The target was an inosine/uridine-preferring nucleoside hydrolase domain-containing protein from Eubacteriales: MFLIWLGGHSFLSKDNKEFNFKQDIQAVRTVFESKVKLTIIPCKNVASNLRTSIYELEHFLKGKSELCDYLCQRFYNDRIYGIKERRVIWDISVIAYMVNKEWFETEEISCPNINDDTSYETTENNHNITVVNYLNVDKIYKDLFKKLGEN

The starting design was an 82-residue minibinder: HSSKKYLVLLIDVKTEDGYKIAPFVLIYDEDDDDDDDLELKTFPSSDSLKKSDDFLFLYDLLKKLLKNKKFKKEFIDFIKEN

Folding the sequences together gives this model.
Amino acid sequence: MFLIWLGGHSFLSKDNKEFNFKQDIQAVRTVFESKVKLTIIPCKNVASNLRTSIYELEHFLKGKSELCDYLCQRFYNDRIYGIKERRVIWDISVIAYMVNKEWFETEEISCPNINDDTSYETTENNHNITVVNYLNVDKIYKDLFKKLGEN
Amino acid sequence: HSSKKYLVLLIDVKTEDGYKIAPFVLIYDEDDDDDDDLELKTFPSSDSLKKSDDFLFLYDLLKKLLKNKKFKKEFIDFIKEN
Repeated sequence: MFLIWLGGHSFLSKDNKEFNFKQDIQAVRTVFESKVKLTIIPCKNVASNLRTSIYELEHFLKGKSELCDYLCQRFYNDRIYGIKERRVIWDISVIAYMVNKEWFETEEISCPNINDDTSYETTENNHNITVVNYLNVDKIYKDLFKKLGEN
Repeated sequence: HSSKKYLVLLIDVKTEDGYKIAPFVLIYDEDDDDDDDLELKTFPSSDSLKKSDDFLFLYDLLKKLLKNKKFKKEFIDFIKEN
């Protein structure tokens, strides 16, 4: 069994504000304690680099397939951003990791302890986990747009 | 005995109750030689997650990608290598 987790803030942050409280803390502790093979793709400073614009999406995807039009329409319907603003497509990071790990740089760290306040506590005494610390935005989007446009 | 291989995706998703962890499980059956050899399951733990637009979009996106020959092959190859 192999786990990929898209989530959490960078381990450089003392507090993971995207992390939901009591129920999700216990789930994270269960995953860490299981010693299952785990790769983490942090949202902050890693996946957050996967920014694109509606102009880029339409240029490569519009009219190519129902899936491509669906993706463009999803971008249009997002009420948080103005239509001209660049936005992060977070979920692409997990898909891209499954497609080609060579677009990513990773480090092995001792699995951190997680405090009740959702902060990470570093240690050297636990099993290792894999953490992504870099992804190649241009290569990821180039391949994604090609595959989606070809059906 | 088990012919099945599992890949679990844990994805932080925005809900009306804050961010929640959405679990997705890809199940590859090595003994299944037809087009149904890769299955996607999810087990949302709360009603707020089940109703989340971001969760529903991601689930639908993953289902669509499993029907795409190129992505399906790459997902299977990844599962076999790990």

The binder's first strand paired with the target strand running from Phe2 to Leu6. Its second helix lay against target Leu67, Tyr70, Leu71 and Arg74, while its third covered a hydrophobic patch around target Ile95, Met98 and Val99, bordered by Lys147 and Glu150. All structures and binding effects described here were computed, not measured. Below, residues belong to the binder unless marked as the target's.

The first mutant combined p.Val8Trp, p.Asn68Leu, p.Phe75Leu and p.Asn82Tyr. Val8 had touched target Met1 and Leu3, Asn68 had grazed target Asn151, Phe75 had covered target Ile95 and Met98, and Asn82 had met target Phe2 and Lys101. Against the parent sequence, this mutant lost on predicted affinity. Trp8 found no new partners, Tyr82 added target Lys37, and Leu75 gave up target Ile95, but no single cause could be isolated.

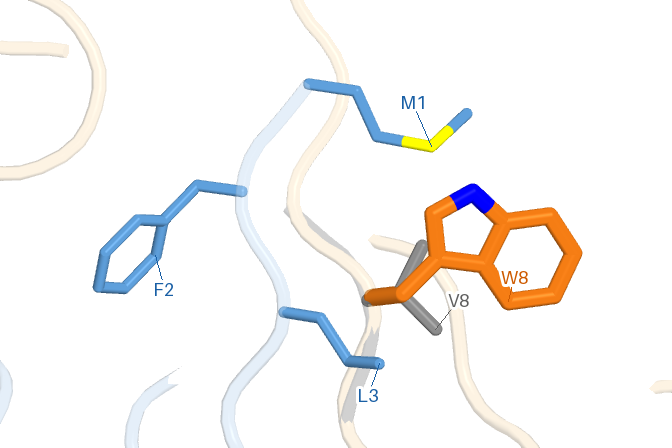
The p.Val8Trp replacement, with the old side chain gray, the new one orange, and target Met1, Phe2 and Leu3 blue. The close-ups each come from a single predicted structure, whose polar contacts are dashed; a bond that most other predictions lack is treated as absent in the text.

Next came p.Ile11Phe, p.Leu65Ala, p.Phe71Tyr and p.Phe78Leu. Ile11 had touched target Leu6, and the three helical residues had covered the hydrophobic patch. This set was predicted to weaken affinity greatly. No reliable binding arrangement emerged, perhaps because several nonpolar contacts were disturbed at once.

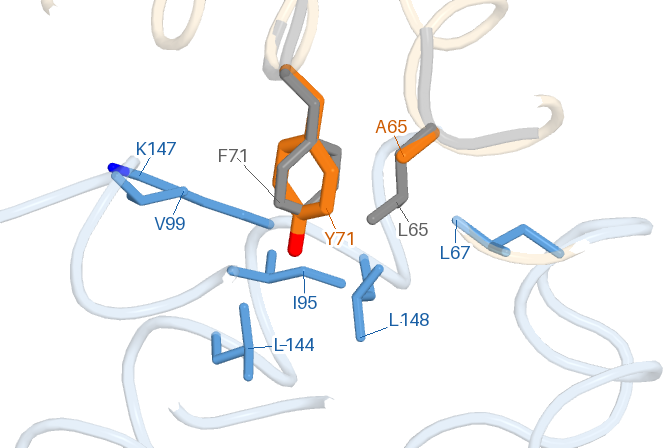
The p.Phe71Tyr and p.Leu65Ala replacements with target Leu67, Ile95, Val99 and Leu148.

On the first strand, p.Leu9Ser changed a side chain nestled against target Ile4, Val94 and Met98. When it was introduced, the prediction was looser binding. Serine only skimmed the target, suggesting that a small polar group could not fill this greasy site.

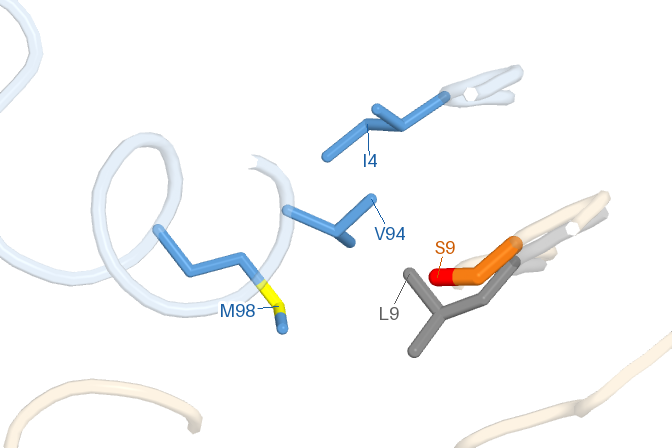
The p.Leu9Ser replacement with target Ile4, Val94 and Met98.

Another mutant joined p.Leu9Arg to p.Lys20Glu and p.Asn82Phe. Leu9 had filled that same site, Lys20 had brushed target Asn20, Gln23 and Asp24, and Asn82 had hydrogen-bonded to target Lys101. With these replacements, the binder was predicted to hold the target far less firmly. Its placement became uncertain, plausibly because arginine brought charge among hydrophobic side chains.

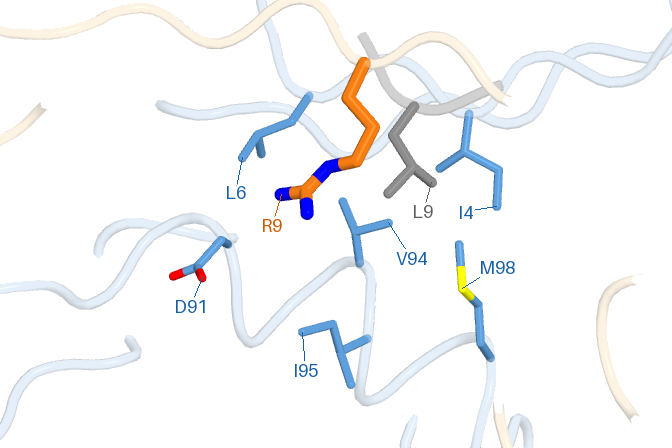
The p.Leu9Arg replacement with target Ile4, Asp91, Val94 and Met98.

The second helix received p.Phe57Met, p.Leu58His and p.Leu61Pro. Phe57 had rested on target Tyr70, Leu71 and Arg74, and Leu58 on target Asp91, while Leu61 had made only glancing contact. Relative to the parent sequence, this made a poorer predicted binder. His58 hydrogen-bonded to target Asp91, but Met57 kept only target Arg74, and Asp54 lost its salt bridge to that arginine. Ring loss and a helix-straining proline may both have contributed.

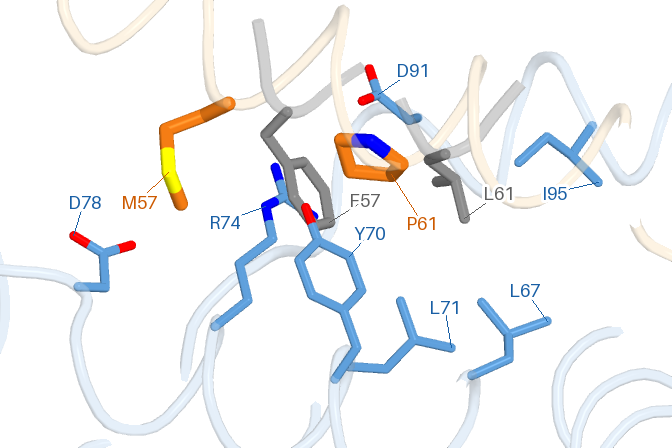
The p.Phe57Met and p.Leu61Pro replacements with target Tyr70, Leu71 and Arg74.

The following mutant carried p.Val8Tyr, p.Phe57Leu and p.Phe78Leu. Val8 had lain along the target strand, Phe57 against target Tyr70, Leu71 and Arg74, and Phe78 across target Phe2, Ile4, Tyr97, Met98 and Lys101. It lost to the parent sequence on computed affinity. Both leucines reached less of the target and the Asp54 salt bridge disappeared, so the larger rings probably fitted better.

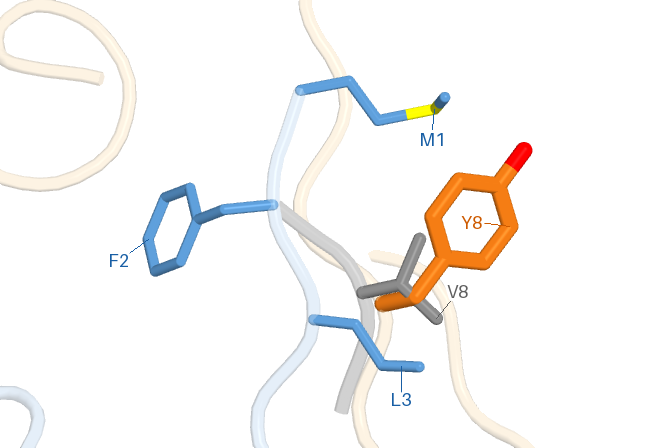
The p.Val8Tyr replacement with target Met1, Phe2 and Leu3.

The single replacement p.Asp12Pro removed a residue that had hydrogen-bonded to target Trp5, Leu6 and Gly8. It improved predicted affinity and entered the parent sequence. Pro12 gave up those bonds and leaned on target Leu6 and Phe19. Its ring may have stiffened the backbone while avoiding the cost of stripping water from a charged group.

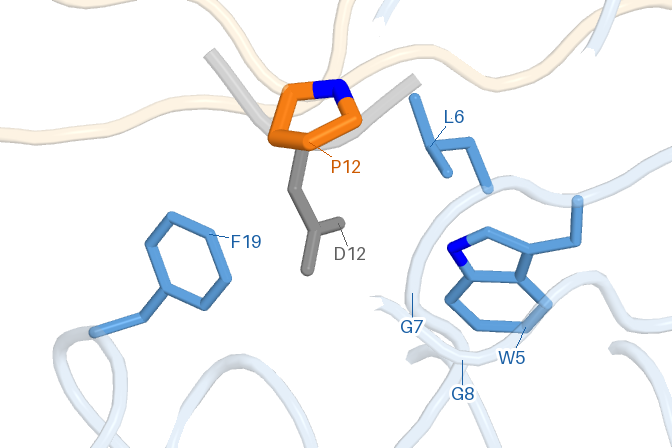
The p.Asp12Pro replacement with target Trp5, Leu6, Gly8 and Phe19.

Onto that background went p.Val8Trp, p.Tyr19Leu and p.Phe75Val. Val8 had touched target Met1 and Leu3, Tyr19 target Phe19, and Phe75 target Ile95 and Met98. Once they were introduced, modelled binding stayed about steady. Val75 released target Ile95, while Leu26 gained target Met98, possibly in compensation. A ring at position 75 appeared dispensable here.

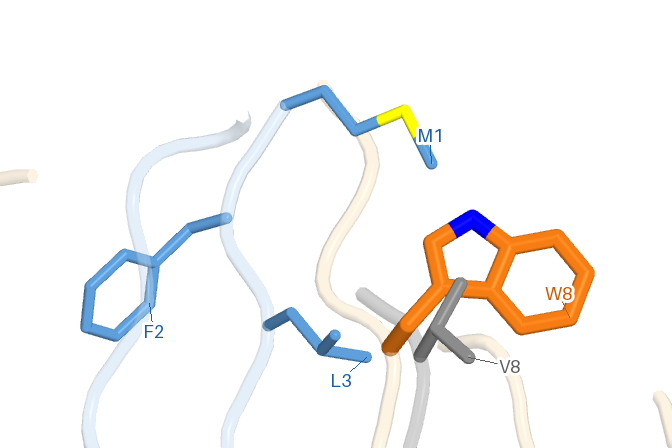
The p.Val8Trp replacement beside target Met1, Phe2 and Leu3.

The set p.Leu9Phe, p.Leu58Ala, p.Phe71Ile and p.Phe75Val followed. Leu9 and Phe75 had shared target Met98, Leu58 had met target Asp91, and Phe71 had spanned target Val99, Leu144, Lys147 and Leu148. The binder was expected to hold the target about as firmly as before. Each position shed contacts, but Phe9 retained target Ile4 and Val94, and new packing by Ile11 and Leu26 may have offset the losses.

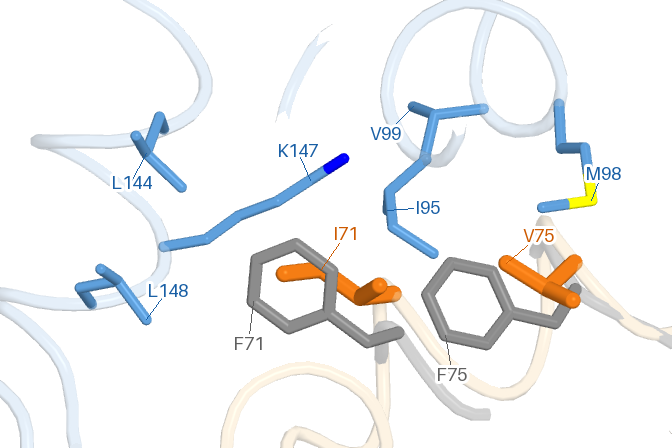
The p.Phe71Ile and p.Phe75Val replacements with target Ile95, Met98, Val99 and Lys147.

In the third helix, p.Glu74Asp shortened a residue that had touched target Val99 and formed a salt bridge with target Lys147. Relative to the parent sequence, it made a roughly equivalent binder in the prediction. Aspartate kept both interactions, so the extra length seemed unnecessary. Like the other neutral mutants, it was set aside.

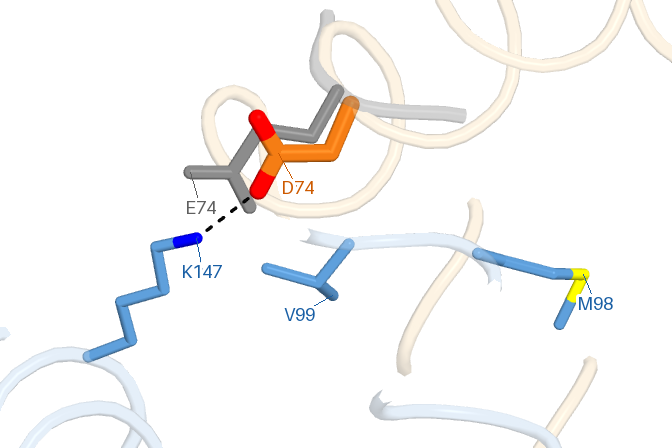
The p.Glu74Asp replacement with target Met98, Val99 and Lys147.

Then came p.Tyr6Glu, p.Asp32Leu and p.Phe71Met. Tyr6 had paired through its backbone with target Phe2, the loop residue Asp32 had lacked a lasting target contact, and Phe71 had sat between target Val99 and the target helix bearing Leu148. This mutant won on predicted affinity and became the parent sequence. Glu6 kept the pairing, Leu32 stayed clear, Met71 touched target Leu148, and Leu61 gained target Leu71. Flexible methionine might have let the helices settle, although its effect was not isolated.

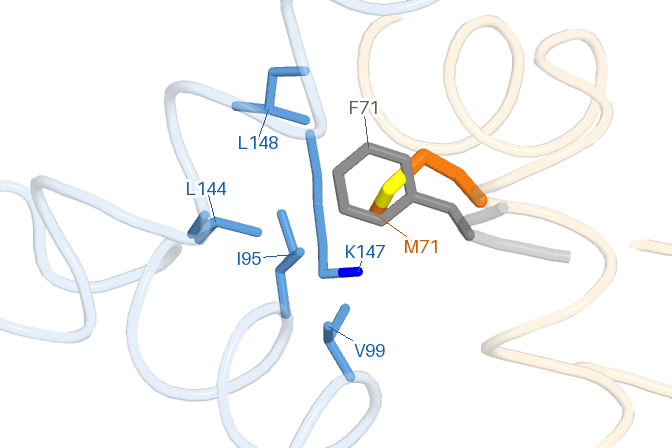
The p.Phe71Met replacement with target Val99, Leu144, Lys147 and Leu148.

The next mutant bore p.Ile11Val, p.Val13Phe and p.Lys64Phe. Ile11 had touched target Val94, Val13 had lacked a regular partner, and Lys64 had lain on target Leu67 and Tyr70. The combination weakened computed affinity. Phe64 traded target Tyr70 for target Leu148 and Asn151, and Asp60 lost its hydrogen bond to that tyrosine, which may explain part of the decline.

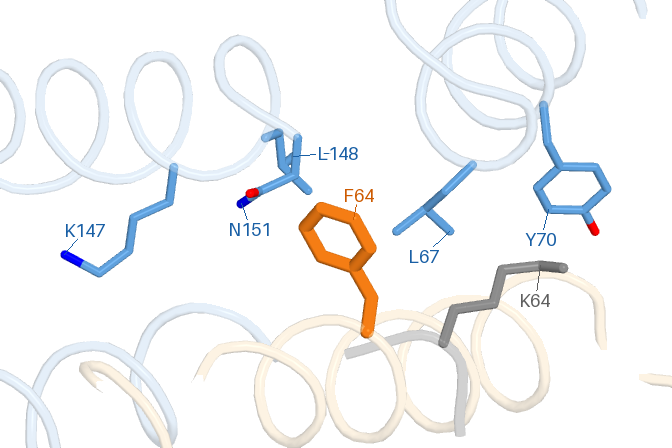
The p.Lys64Phe replacement with target Leu67, Tyr70, Leu148 and Asn151.

Another combined p.Asp54Ser, p.Phe75Leu and p.Asn82Ala. Asp54 had paired with target Arg74, Phe75 had covered target Ile95 and Met98, and Asn82 had hydrogen-bonded to target Lys101. Introducing them gave much looser predicted binding. Ser54 disengaged, Leu75 kept only target Met98, and Ala82 bonded through its backbone to target Lys37 instead. Since valine had been tolerated at position 75, the lost polar links were the likelier cause.

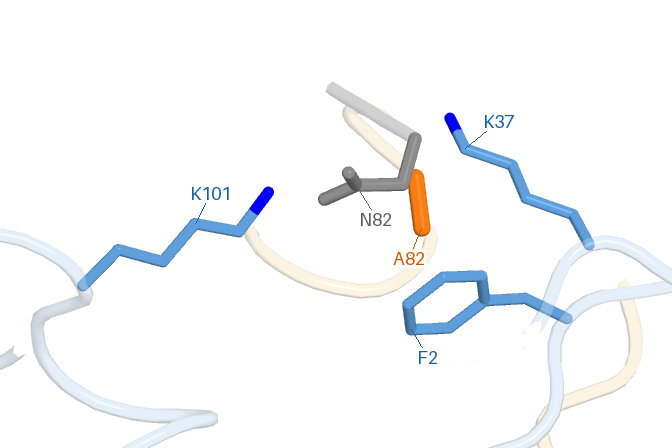
The p.Asn82Ala replacement with target Phe2, Lys37 and Lys101.

The replacements p.Val8Ala, p.Tyr19Leu, p.Asp54Ile and p.Leu65Arg arrived together. Val8 had touched target Met1 and Leu3, Tyr19 had grazed target Asp24, Asp54 had engaged target Arg74, and Leu65 had met target Leu67 and Ile95. With them, the binder was predicted to grip far less firmly. It could not be placed reliably, perhaps because a salt-bridging charge was removed while another charge entered a nonpolar site.

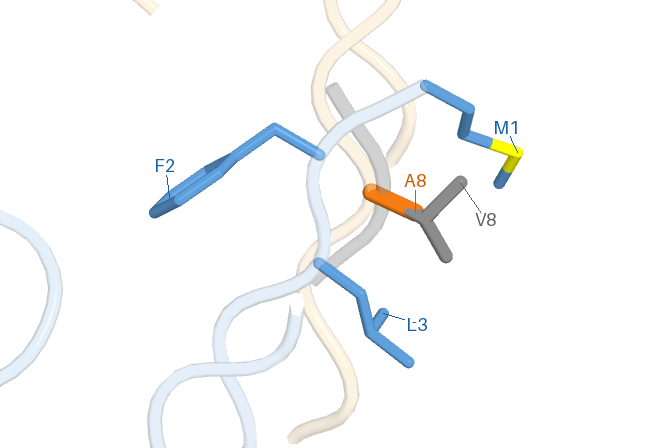
The p.Val8Ala replacement with target Met1, Phe2 and Leu3.

Tried alone, p.Val13Phe enlarged a first-strand residue with no persistent target contact. It made a poorer predicted binder than the parent sequence. Phe13 scarcely reached target Asp91, while Ile11, Lys14 and Ile21 lost target Val94, Ile80 and Asp24, respectively. The added bulk probably displaced its neighbors.

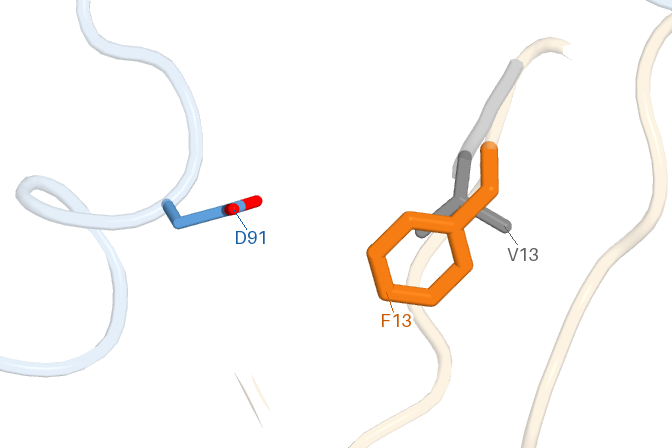
The p.Val13Phe replacement with target Asp91.

The charge reversal p.Lys70Glu altered a third-helix residue that had formed a salt bridge with target Glu150. Against the parent sequence, it roughly tied on modelled affinity and was not kept. Glu70 paired with target Lys147 but remained near target Glu150, apparently exchanging partners for little net benefit.

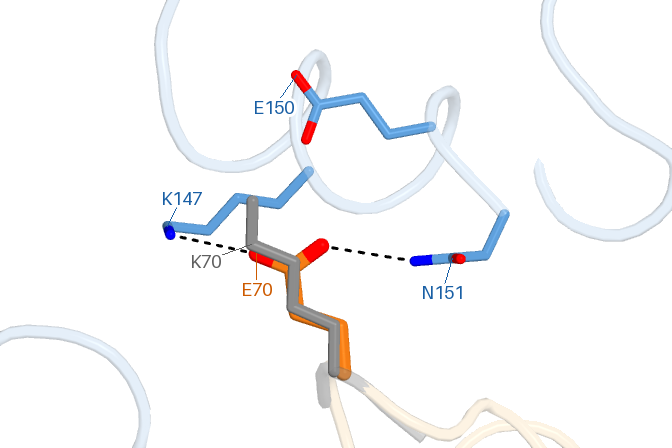
The p.Lys70Glu replacement with target Lys147, Glu150 and Asn151.

A further mutant held p.Leu9Ala, p.Ile11Tyr, p.Phe57Gln and p.Phe75Tyr. Leu9 and Ile11 had shared target Val94, Phe57 had touched target Tyr70 and Arg74, and Phe75 had lain on the hydrophobic patch. The set sharply weakened predicted affinity. Tyr11 added contacts and Tyr75 stayed on the patch, but Ala9 and Gln57 hardly reached the target and the Asp54 salt bridge broke. Those losses likely outweighed the gains.

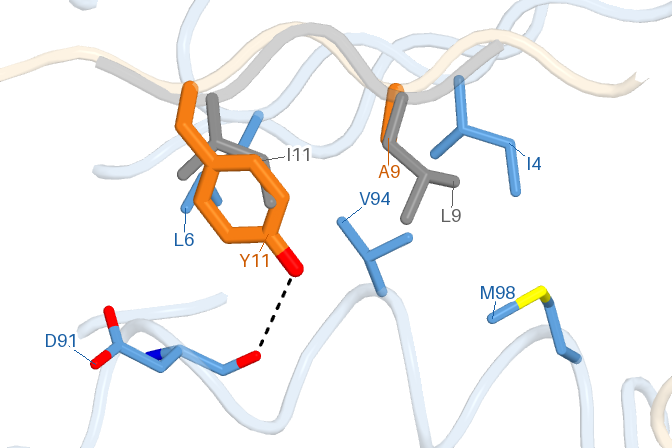
The p.Ile11Tyr and p.Leu9Ala replacements with target Ile4, Leu6, Asp91 and Val94.

Next were p.Leu10Ile, p.Leu61Phe, p.Lys64Arg and p.Phe75Pro. Leu10 had touched target Leu3 and Trp5, Leu61 target Leu71, Lys64 target Leu67 and Tyr70, and Phe75 target Ile95 and Met98. When they were introduced, computed binding became far looser. No dependable complex was obtained; proline may have disrupted the third helix, since it cannot donate a backbone hydrogen bond.

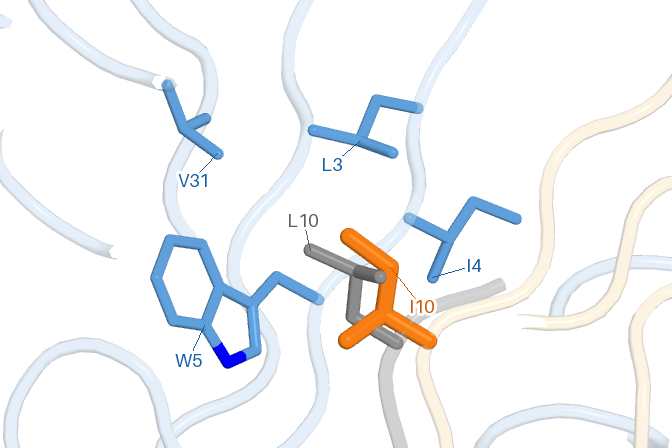
The p.Leu10Ile replacement, laid onto the parent sequence's pose, with target Leu3, Ile4, Trp5 and Val31.

Another mutant brought together p.Leu7Val, p.Leu10Trp, p.Leu58Phe and p.Lys70Glu. Leu7 had touched target Phe2, Ile4 and Met98, Leu10 target Leu3 and Trp5, Leu58 target Asp91, and Lys70 target Glu150. With these, the binder was predicted to hold the target more firmly, and all were kept. Val7 released target Met98, but Trp10 extended to target Ala27, Val28 and Val31, and Phe58 added target Ile95. Because p.Lys70Glu alone had been neutral, broader aromatic packing was the likeliest explanation.

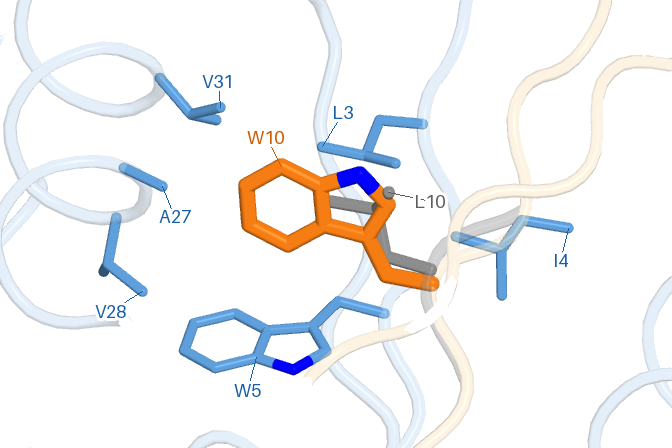
The p.Leu10Trp replacement with target Leu3, Trp5, Ala27, Val28 and Val31.

That mutant was the best design overall, with a confidently modelled interface and far better predicted binding than the start. It carried p.Tyr6Glu, p.Leu7Val, p.Leu10Trp, p.Asp12Pro, p.Asp32Leu, p.Leu58Phe, p.Lys70Glu and p.Phe71Met: HSSKKEVVLWIPVKTEDGYKIAPFVLIYDEDLDDDDDLELKTFPSSDSLKKSDDFLFFYDLLKKLLKNKEMKKEFIDFIKEN

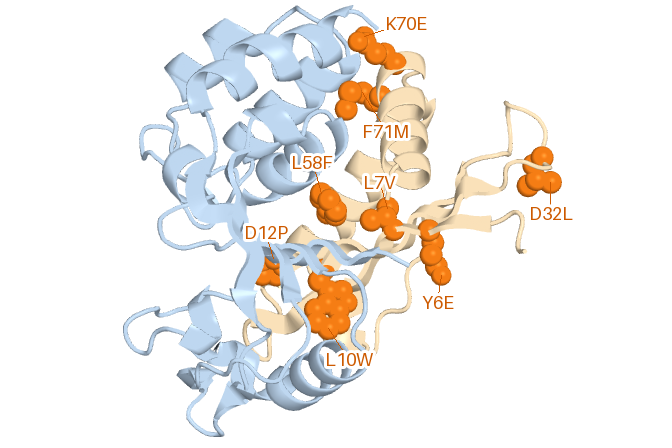
The whole final complex, with the target pale blue, the binder pale orange, and side chains that differ from the start as orange spheres.

Against this target, the predictions favored a strand paired with target Phe2, Ile4 and Leu6 and lined with hydrophobic side chains. Position 9 suited leucine or phenylalanine, position 10 had room for a tryptophan reaching target Ala27, Val28 and Val31, and proline at position 12 was the only replacement shown to help by itself.

Along the helices, the favored designs kept Phe57 and Asp54 against target Arg74, Leu65 on target Ile95, and Phe78 between target Phe2 and Met98. Phe58 and Met71 belonged to improved combinations. Position 70 accepted either charge, position 74 either acid, and position 75 valine as well as phenylalanine.

The predictions argued against serine at position 9 and phenylalanine at position 13. On the less direct evidence of combined replacements, they also disfavored alanine or arginine at positions 9 and 65, removing the rings at 57 and 78 or the acid at 54, and placing proline within either contacting helix.